# Editing an antibody Fv against a CoA-binding domain-containing protein

The target was a CoA-binding domain-containing protein from Actinomycetota.

Target sequence: MATTDEVVEQILNTYDTITVVGASANPSKAAHDVPAFMQERGWRIIPVNPHSDEIVGEKVHRTLADVPEQVGLVDVFRPSADTPEIARQAVAAGATALWLQLGIASDEARAIAEEAGLLYVEDRCLIIEQRRTGIVVTGR

Starting Fv, numbered sequentially along each chain: VH: EVQLVQSGAEVKKPGSSVKVSCKASGYTFTDYNLHWVRQAPGQGLEWIGEIVTSNGNTKYNQKFKDRATLTVDKSTSTAYMELSSLRSEDTAVYYCAREFYNDYTFALDVWGQGTLVTVSS VL: DIQMTQSPSSVSASVGDRVTITCKASQSVLSWLAWYQQKPGKSPKLLIYKGNNLGSGVPSRFSDSGSGTDFTLTISSLQPEDFATYFCQQLRHTPLTFGGGTKVEIK

Here is the predicted structure of the unmutated complex.
């Protein structure tokens, strides 16, 4: 069984695009700053939010189903109680990895994701893990 | 107690190289990355680069890319900075500093005592 | 490279005074900024990082504010031990550049 650190490194090395559910246009929130930081390190950001038009310079989609390209890594900034449904939506969208940000965890979301074969991380910050590993997107 | 202890002062001639060591204690070496920063006499702080202690990945200030080499020895919990082709303007105090992570940010929370490198003919 | 411009370059103040130091970035660093204190002959010490997080052992008279390009470090009531040079550092984009420093002198 892969350790959480091994799954983190696999995700950071595999995906060059992050689909962010619960992304925020508010620069005082982690749901804005984390995508912005990862974008500076080479990741492309696809924001998903029910209200905003543009986040970090990218067009916002209303739902995962509205994303017009293959969804790989889904990054979640939503309360833990919402995450089982988001996991189901990620699976239905064809995602291959699900990442719940720092302070967000759900045994049910984990079960849904792992049973569908997704790489799964919870309660970790993408910024902290990028800083810890030094992994960046190459070939862009 | 978390500490970074650096090697002693060095006097070097132009064109030579220097290798400064930074030994960590009081924490798990591979859990935190290290940065190197220098300060010329009477000047501000200049970032040289960073190294991921767990895997050796580096990022350099482009100004130093061709002359600076950052390495680690995990078995001794020691980081090294080597600067080659030394010039008089490389005279500075060289610091190692530990990268501390918090929630959604990082900073340099523990600094070594500094190593004076003097480059003179 | 993101240039960090600190002002003033020095300030002379009395014990108990409120001191403010500014740091301006040449482009947005969002909230990715840290402040350091350096006393003569010593290495820098972390004071504050993103969101008014105080470094270890740093007294509450130190605070920061700002985002984007404009940041302020405040010492609410200057103490004799606060004689030092203060540096900001942006943490958004490599090279992780520092401001030029602000020397605080106690009258």
């Amino acid at each position: 069984m892969a350790t959480t650190d091994e799954v983190v490194e696999q995700i950071l090395n595999t995906y060059d695009t992050i689909t962010v559910v619960g992304a925020s246009a508010n620069p005082s929130k982690a749901a804005h700053d984390v995508p912005a930081f990862m974008q500076e390190r080479g990741w492309r950001i696809i924001p998903v939010n029910p209200h905003s038009d543009e986040i970090v310079g990218e067009k916002v989609h209303r739902t995962l189903a509205d994303v017009p390209e293959q969804v790989g890594l889904v990054d979640v900034f939503r309360p833990s109680a919402d995450t089982p449904e988001i996991a189901r939506q990620a699976v239905a969208a064809g995602a291959t990895a699900l990442w719940l940000q720092l302070g967000i965890a759900s045994d049910e979301a984990r079960a849904i994701a792992e049973e569908a074969g997704l790489l799964y991380v919870e309660d970790r910050c993408l910024i902290i893990e990028q800083r810890r590993t030094g992994i960046v997107v190459t070939g862009r | 107690e978390v500490q970074l202890v650096q090697s002693g002062a060095e006097v070097k001639k132009p064109g030579s190289s220097v290798k400064v060591s930074c030994k960590a204690s009081g924490y798990t070496f591979t859990d935190y990355n290290l940065h190197w920063v220098r300060q010329a006499p009477g000047q501000g702080l200049e970032w040289i680069g960073e190294i991921v202690t767990s895997n050796g990945n580096t990022k350099y200030n482009q100004k130093f890319k061709d002359r600076a080499t950052l390495t680690v020895d995990k078995s001794t919990s020691t980081a090294y900075m080597e600067l080659s082709s030394l010039r008089s303007e490389d005279t500075a105090v060289y610091y190692c500093a530990r990268e501390f992570y918090n929630d959604y940010t990082f900073a340099l929370d523990v600094w070594g005592q500094g190593t004076l490198v003097t480059v003179s003919s | 490279d993101i240039q960090m411009t600190q002002s003033p370059s020095s300030v002379s103040a009395s014990v108990g005074d409120r001191v403010t130091i500014t740091c301006k970035a040449s482009q947005s660093v969002l909230s990715w900024l840290a402040w350091y204190q350096q006393k003569p002959g010593k290495s820098p010490k972390l004071l504050i990082y993103k969101g008014n997080n105080l470094g270890s052992g740093v007294p509450s008279r130190f605070s920061d504010s700002g985002s984007g390009t404009d940041f302020t470090l405040t010492i609410s009531s200057l103490q004799p031990e606060d004689f030092a040079t203060y540096f900001c550092q942006q943490l958004r984009h490599t090279p992780l550049t520092f401001g030029g420093g602000t020397k605080v002198e106690i009258k």

Every structure and effect described here was predicted by computation, and none was measured.

## 1. L:L30G

The light-chain edit L:L30G left predicted binding on par with the parent, the best design so far. In CDR-L1, L:Leu30 had only grazed the target's His32, Asp33 and Ala36 (target residues carry no chain prefix), and glycine made no lasting contact.

Nearby, L:Trp32 gained a hydrogen bond to Asp33, while L:Arg92 formed a salt bridge with Asp33 and settled against Phe37. In the heavy chain, H:Glu99 lost its packing against Arg131, as did H:Tyr104 against Ala30 and Val34. These shifts may have cancelled out, and the starting design remained the parent.

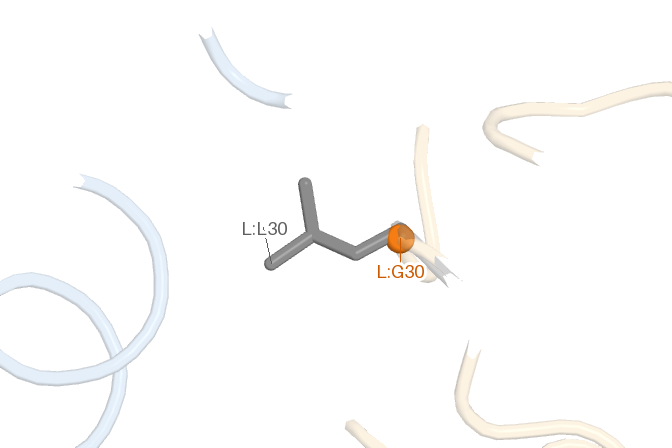
L:L30G is shown with the old binder laid onto the new pose, the old side chain gray and the new residue orange; target residues, blue in close-ups, are too distant to be drawn here. Dashes in these pictures mark polar contacts in a single prediction; the text goes by what most predictions agree on, which may be fewer bonds.

## 2. H:F106I

Modelling suggested that, with H:F106I, the binder lost much of its affinity. H:Phe106, in CDR-H3, had rested against both Phe37 and Arg131, linking two helical stretches of the target. An aromatic ring suits such a site because it can meet another ring and also offer a flat face to an arginine. Isoleucine is hydrophobic but lacks that face, which may explain the loss. The variant could not be placed reliably on the target, and phenylalanine stayed.

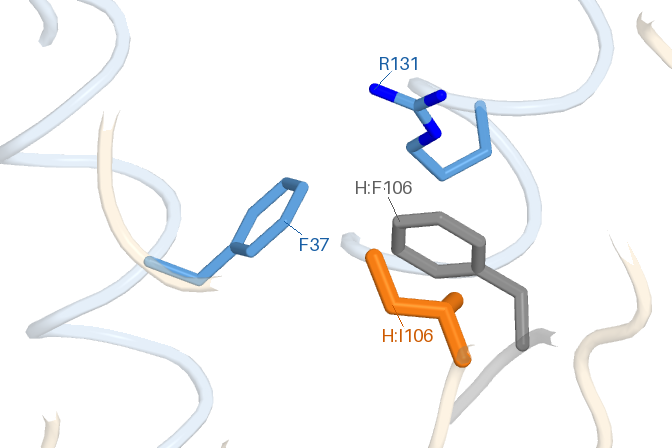
H:F106I is shown with target Phe37 and Arg131.

## 3. H:F106D

With H:F106D, predicted binding worsened sharply. No trustworthy pose emerged, so the explanation rests on what was removed. A short carboxylate might in principle pair with Arg131, but it probably could not replace the broad surface that the ring had shared with that arginine and Phe37. The edit was dropped.

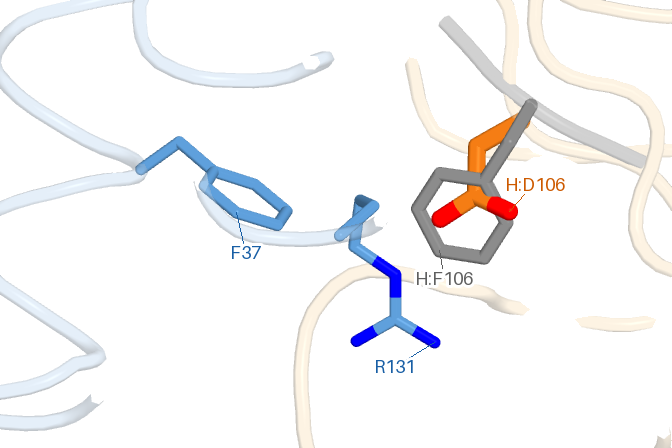
The H:F106D variant is laid onto the parent's pose beside target Phe37 and Arg131.

## 4. L:L91M

Placed in the parent, L:L91M seemed inconsequential for computed binding. L:Leu91, in CDR-L3, lay at the fringe of Phe37 and Arg41, and methionine brushed the same residues just as lightly. Exchanging hydrophobic side chains of similar size apparently mattered little where neither was closely engaged. Leucine was retained.

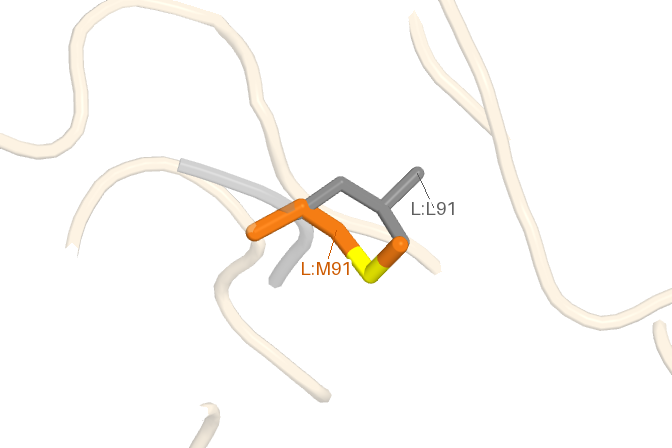
L:L91M is shown with no target residue near enough to be drawn.

## 5. H:Y101D

Compared with the parent, H:Y101D was predicted to reduce affinity greatly. H:Tyr101, in CDR-H3, had lain across Ile128, Arg131 and Arg132 on a target helix. The aspartate variant had no dependable pose. Although two arginines might seem to invite an acid, this patch more likely needed a large ring to cover the isoleucine and the arginines' long side chains. Tyrosine stayed.

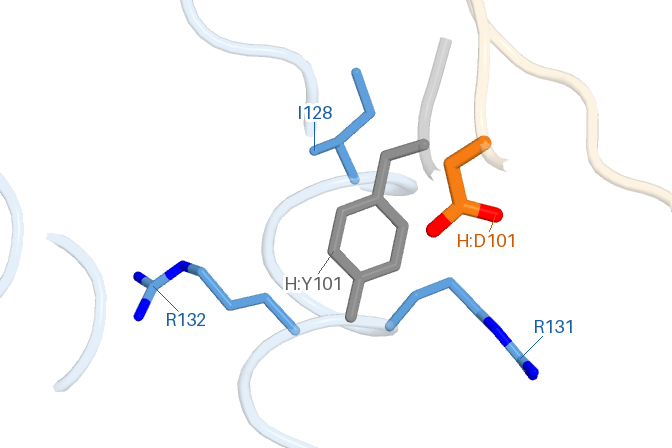
H:Y101D is shown with target Ile128, Arg131 and Arg132.

## 6. H:N33M

Modelled with the target, the H:N33M variant appeared to be a far weaker binder. H:Asn33, in CDR-H1, had made a hydrogen bond to the backbone of Arg131, an interaction sensitive to distance and direction. Methionine is longer and has no amide, so it probably lost that bond, though the complex was too uncertain to show this. The parent was unchanged.

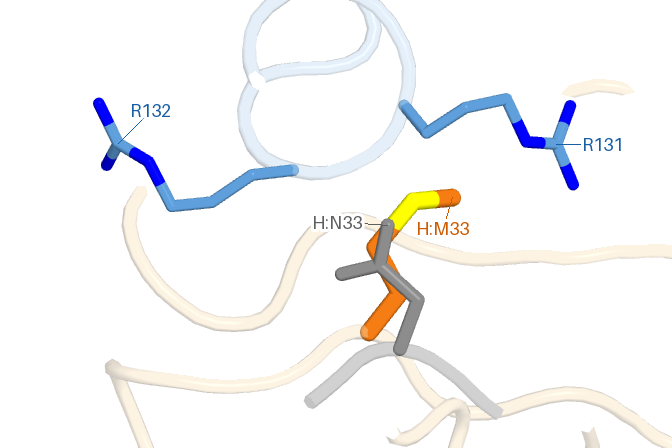
H:N33M is shown with target Arg131 and Arg132.

## 7. H:E99Q

In predicted binding, H:E99Q made the Fv far inferior to the parent. H:Glu99, in CDR-H3, had lain against Arg131 and formed a salt bridge with it, while H:Glu50 paired with the same arginine. Glutamine preserves the shape but removes the charge, and the variant found no convincing placement. The charge itself therefore seemed necessary, even with H:Glu50 still present. Glutamate was kept.

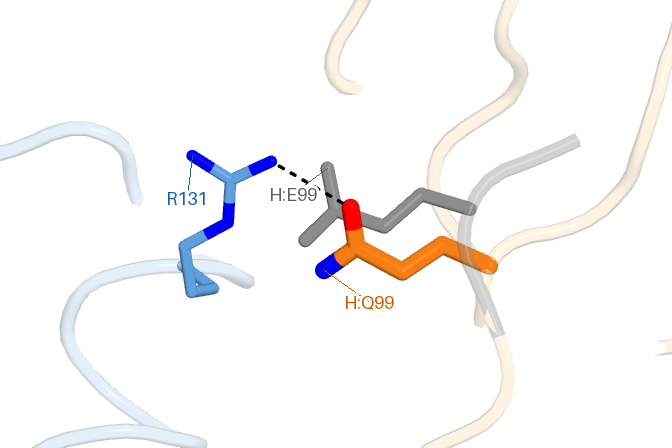
H:E99Q is shown with target Arg131.

## 8. H:F106R

Modelling indicated a large loss of affinity with H:F106R. Arginine has a planar group, but here it would bring a positive charge close to Arg131 and give Phe37 a more polar neighbour than the original ring. Both effects were plausible, although no reliable pose was available to confirm them. The edit was not taken forward.

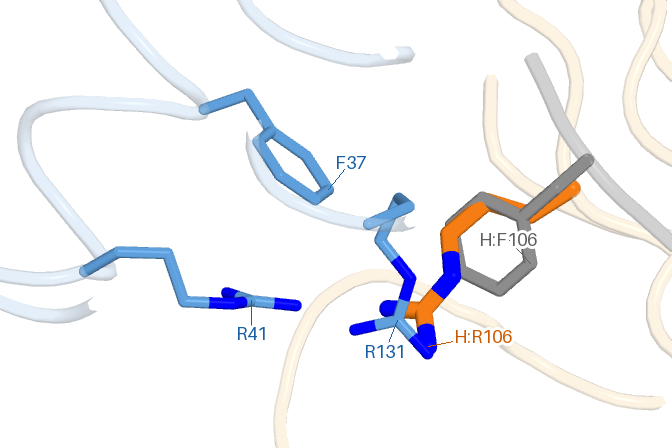
The H:F106R variant is laid onto the parent's pose beside target Phe37, Arg41 and Arg131.

## 9. H:F106P

The predicted consequence of H:F106P was much poorer binding, and phenylalanine again stayed. The variant's contacts could not be assigned, but proline's small ring was unlikely to span Phe37 and Arg131, and it may also have distorted CDR-H3. Since isoleucine, aspartate, arginine and proline all fared badly, the simplest shared explanation was the missing aromatic ring.

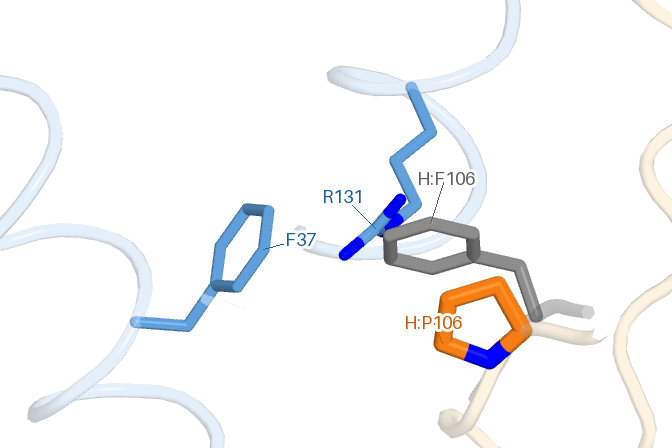
H:F106P is shown with target Phe37 and Arg131.

## 10. H:S54Y

Introduced into the parent, H:S54Y seemed highly favorable to computed binding. H:Ser54, in CDR-H2, had made only glancing contact with Arg132. Tyrosine reached Glu9, on a helix near the target's N-terminus, formed a hydrogen bond to it and lay against both Glu9 and Thr133. A long ring with a polar tip probably suited a gap that serine could not cross.

Elsewhere, H:Asn57 gained a hydrogen bond to the Gly134 backbone, and H:Tyr104 gained packing and a hydrogen bond with Asp33 while leaving Cys125. H:Glu99 lost its packing against Arg131, and the salt bridge between L:Lys50 and Asp33 disappeared. This variant became the parent.

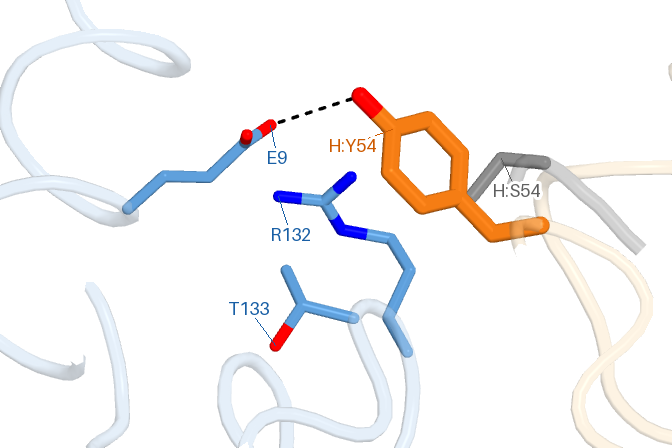
H:S54Y is shown with target Glu9, Arg132 and Thr133.

## 11. H:N33E

Against the new parent, H:N33E was predicted to cut affinity severely. The variant gave no credible complex. Unlike asparagine, a charged glutamate cannot donate a side-chain hydrogen bond to the Arg131 backbone, and its extra length may also have been awkward. Polarity alone seemed insufficient, and asparagine stayed.

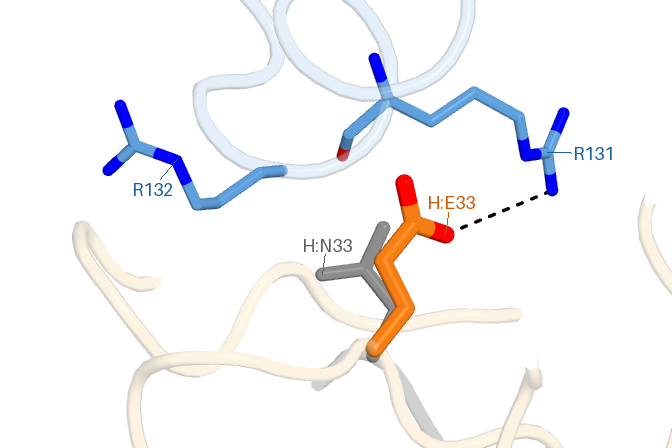
H:N33E is shown with target Arg131 and Arg132.

## 12. H:N33D

The H:N33D variant was also modelled as a much weaker binder and was set aside. Its pose was uncertain, but aspartate is almost the same size as asparagine, so bulk was an unlikely cause. Methionine, glutamate and aspartate all lack the amide NH₂, which pointed to hydrogen-bond donation to the Arg131 backbone as the likely requirement.

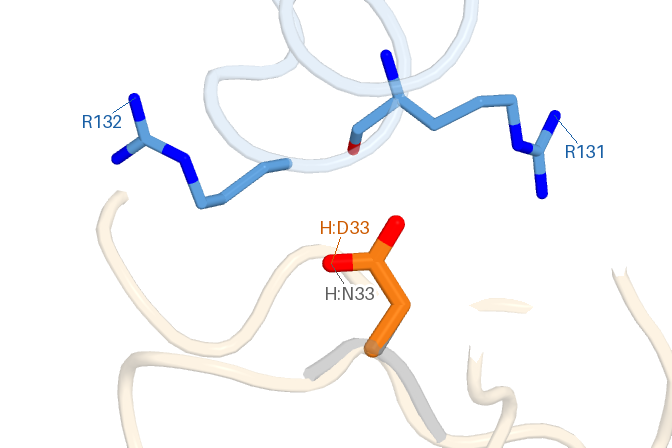
The H:N33D variant is laid onto the parent's pose beside target Arg131 and Arg132.

## 13. H:V52A

In terms of predicted binding, H:V52A made the Fv superior to the parent. H:Val52, in CDR-H2, had sat against Gly134, whereas alanine only skimmed the stretch from Arg131 to Gly134, where a helix gives way to a loop.

The gains came at other positions. H:Asn57 formed a hydrogen bond to the Thr133 backbone and settled against Gly134, and H:Glu99 regained its packing against Arg131. Meanwhile L:Leu30 lost packing against Asp33, and L:Arg92 lost a salt bridge with Glu40. The smaller side chain may have let its heavy-chain neighbours seat more closely. The edit was carried forward with H:S54Y.

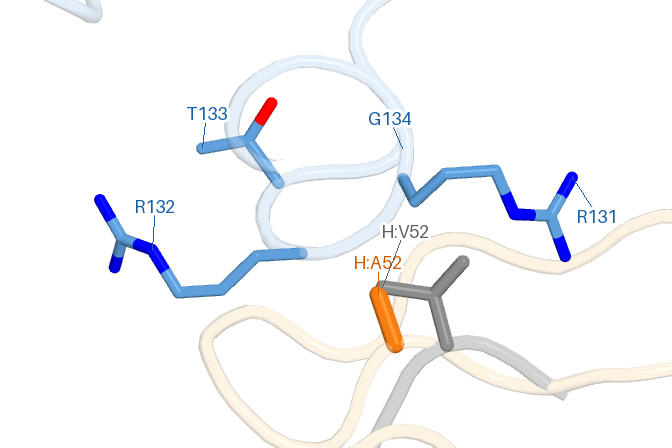
H:V52A is shown with target Arg131, Arg132, Thr133 and Gly134.

## 14. L:R92F

Modelling suggested that the binder gained affinity with L:R92F. In the parent, L:Arg92 of CDR-L3 had engaged Arg41 through a hydrogen bond from its own backbone. Phenylalanine kept that bond and laid its ring against Ala36, Phe37 and Glu40. This partly hydrophobic helix face probably suited a ring better than a flexible, charged side chain.

H:Ala52 also came to rest against Thr133, while H:Asn57 lost its hydrogen bond to the Gly134 backbone and L:Leu30 its packing against His32. The variant became the parent.

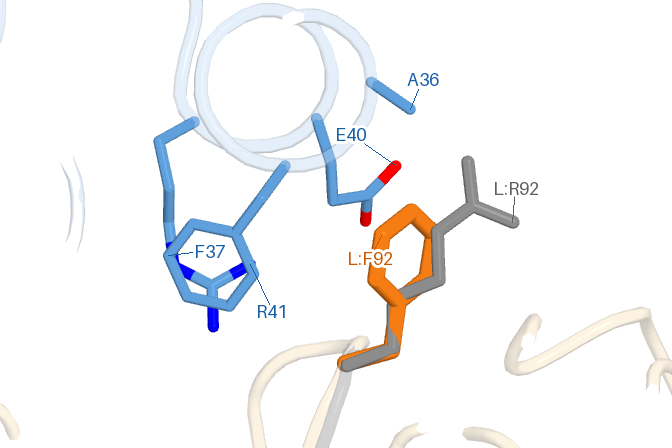
L:R92F is shown with target Ala36, Phe37, Glu40 and Arg41.

## 15. H:D31W

With H:D31W, predicted binding held about steady. H:Asp31, in CDR-H1, had scarcely reached Arg132, and the much larger tryptophan engaged it no further. The position seemed too peripheral for charge or bulk to matter much, and the edit was not kept.

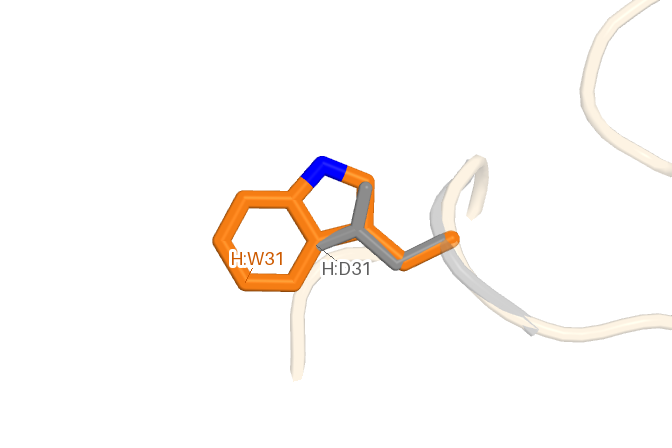
H:D31W is shown with no target residue within drawing distance.

## The final design and what the target wants

The best design carried H:V52A/H:S54Y/L:R92F. It was predicted to bind far better than the start, and its interface was modelled with confidence.

Final sequence: VH: EVQLVQSGAEVKKPGSSVKVSCKASGYTFTDYNLHWVRQAPGQGLEWIGEIATYNGNTKYNQKFKDRATLTVDKSTSTAYMELSSLRSEDTAVYYCAREFYNDYTFALDVWGQGTLVTVSS VL: DIQMTQSPSSVSASVGDRVTITCKASQSVLSWLAWYQQKPGKSPKLLIYKGNNLGSGVPSRFSDSGSGTDFTLTISSLQPEDFATYFCQQLFHTPLTFGGGTKVEIK

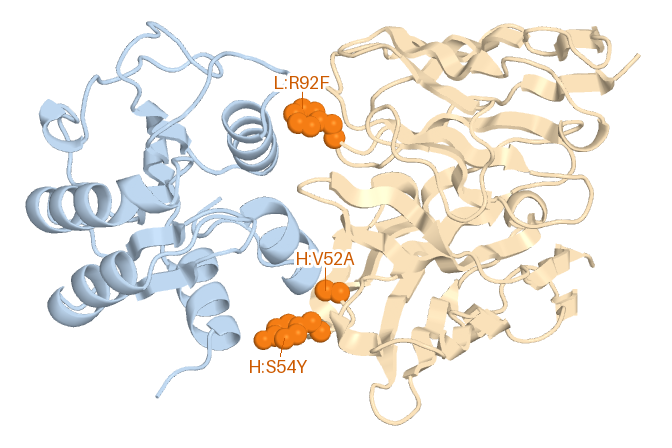
The whole final complex is shown with the target pale blue, the binder pale orange and the side chains that differ from the start as orange spheres.

The predictions favored a binder built around the target's Arg131. That meant acids at H:50 and H:99 to pair with its charge, an asparagine at H:33 to bond to its backbone, and aromatic rings at H:101 and H:106 to flank it while covering Ile128 and Phe37. Of these, H:Glu50 was never edited, so its role rested on modelled contacts alone, as did those of H:Asn55, H:Asn57, H:Tyr104, L:Trp32 and L:His93.

Around that core, the predictions favored a tyrosine at H:54 reaching Glu9, a small side chain at H:52 beside Thr133 and Gly134, and a phenylalanine at L:92 on the helix bearing Phe37. They argued against removing the core rings, neutralizing H:Glu99 or replacing H:Asn33, even with acids that looked complementary to the nearby arginines. The edits tried at the loosely engaged L:30, L:91 and H:31 made little predicted difference.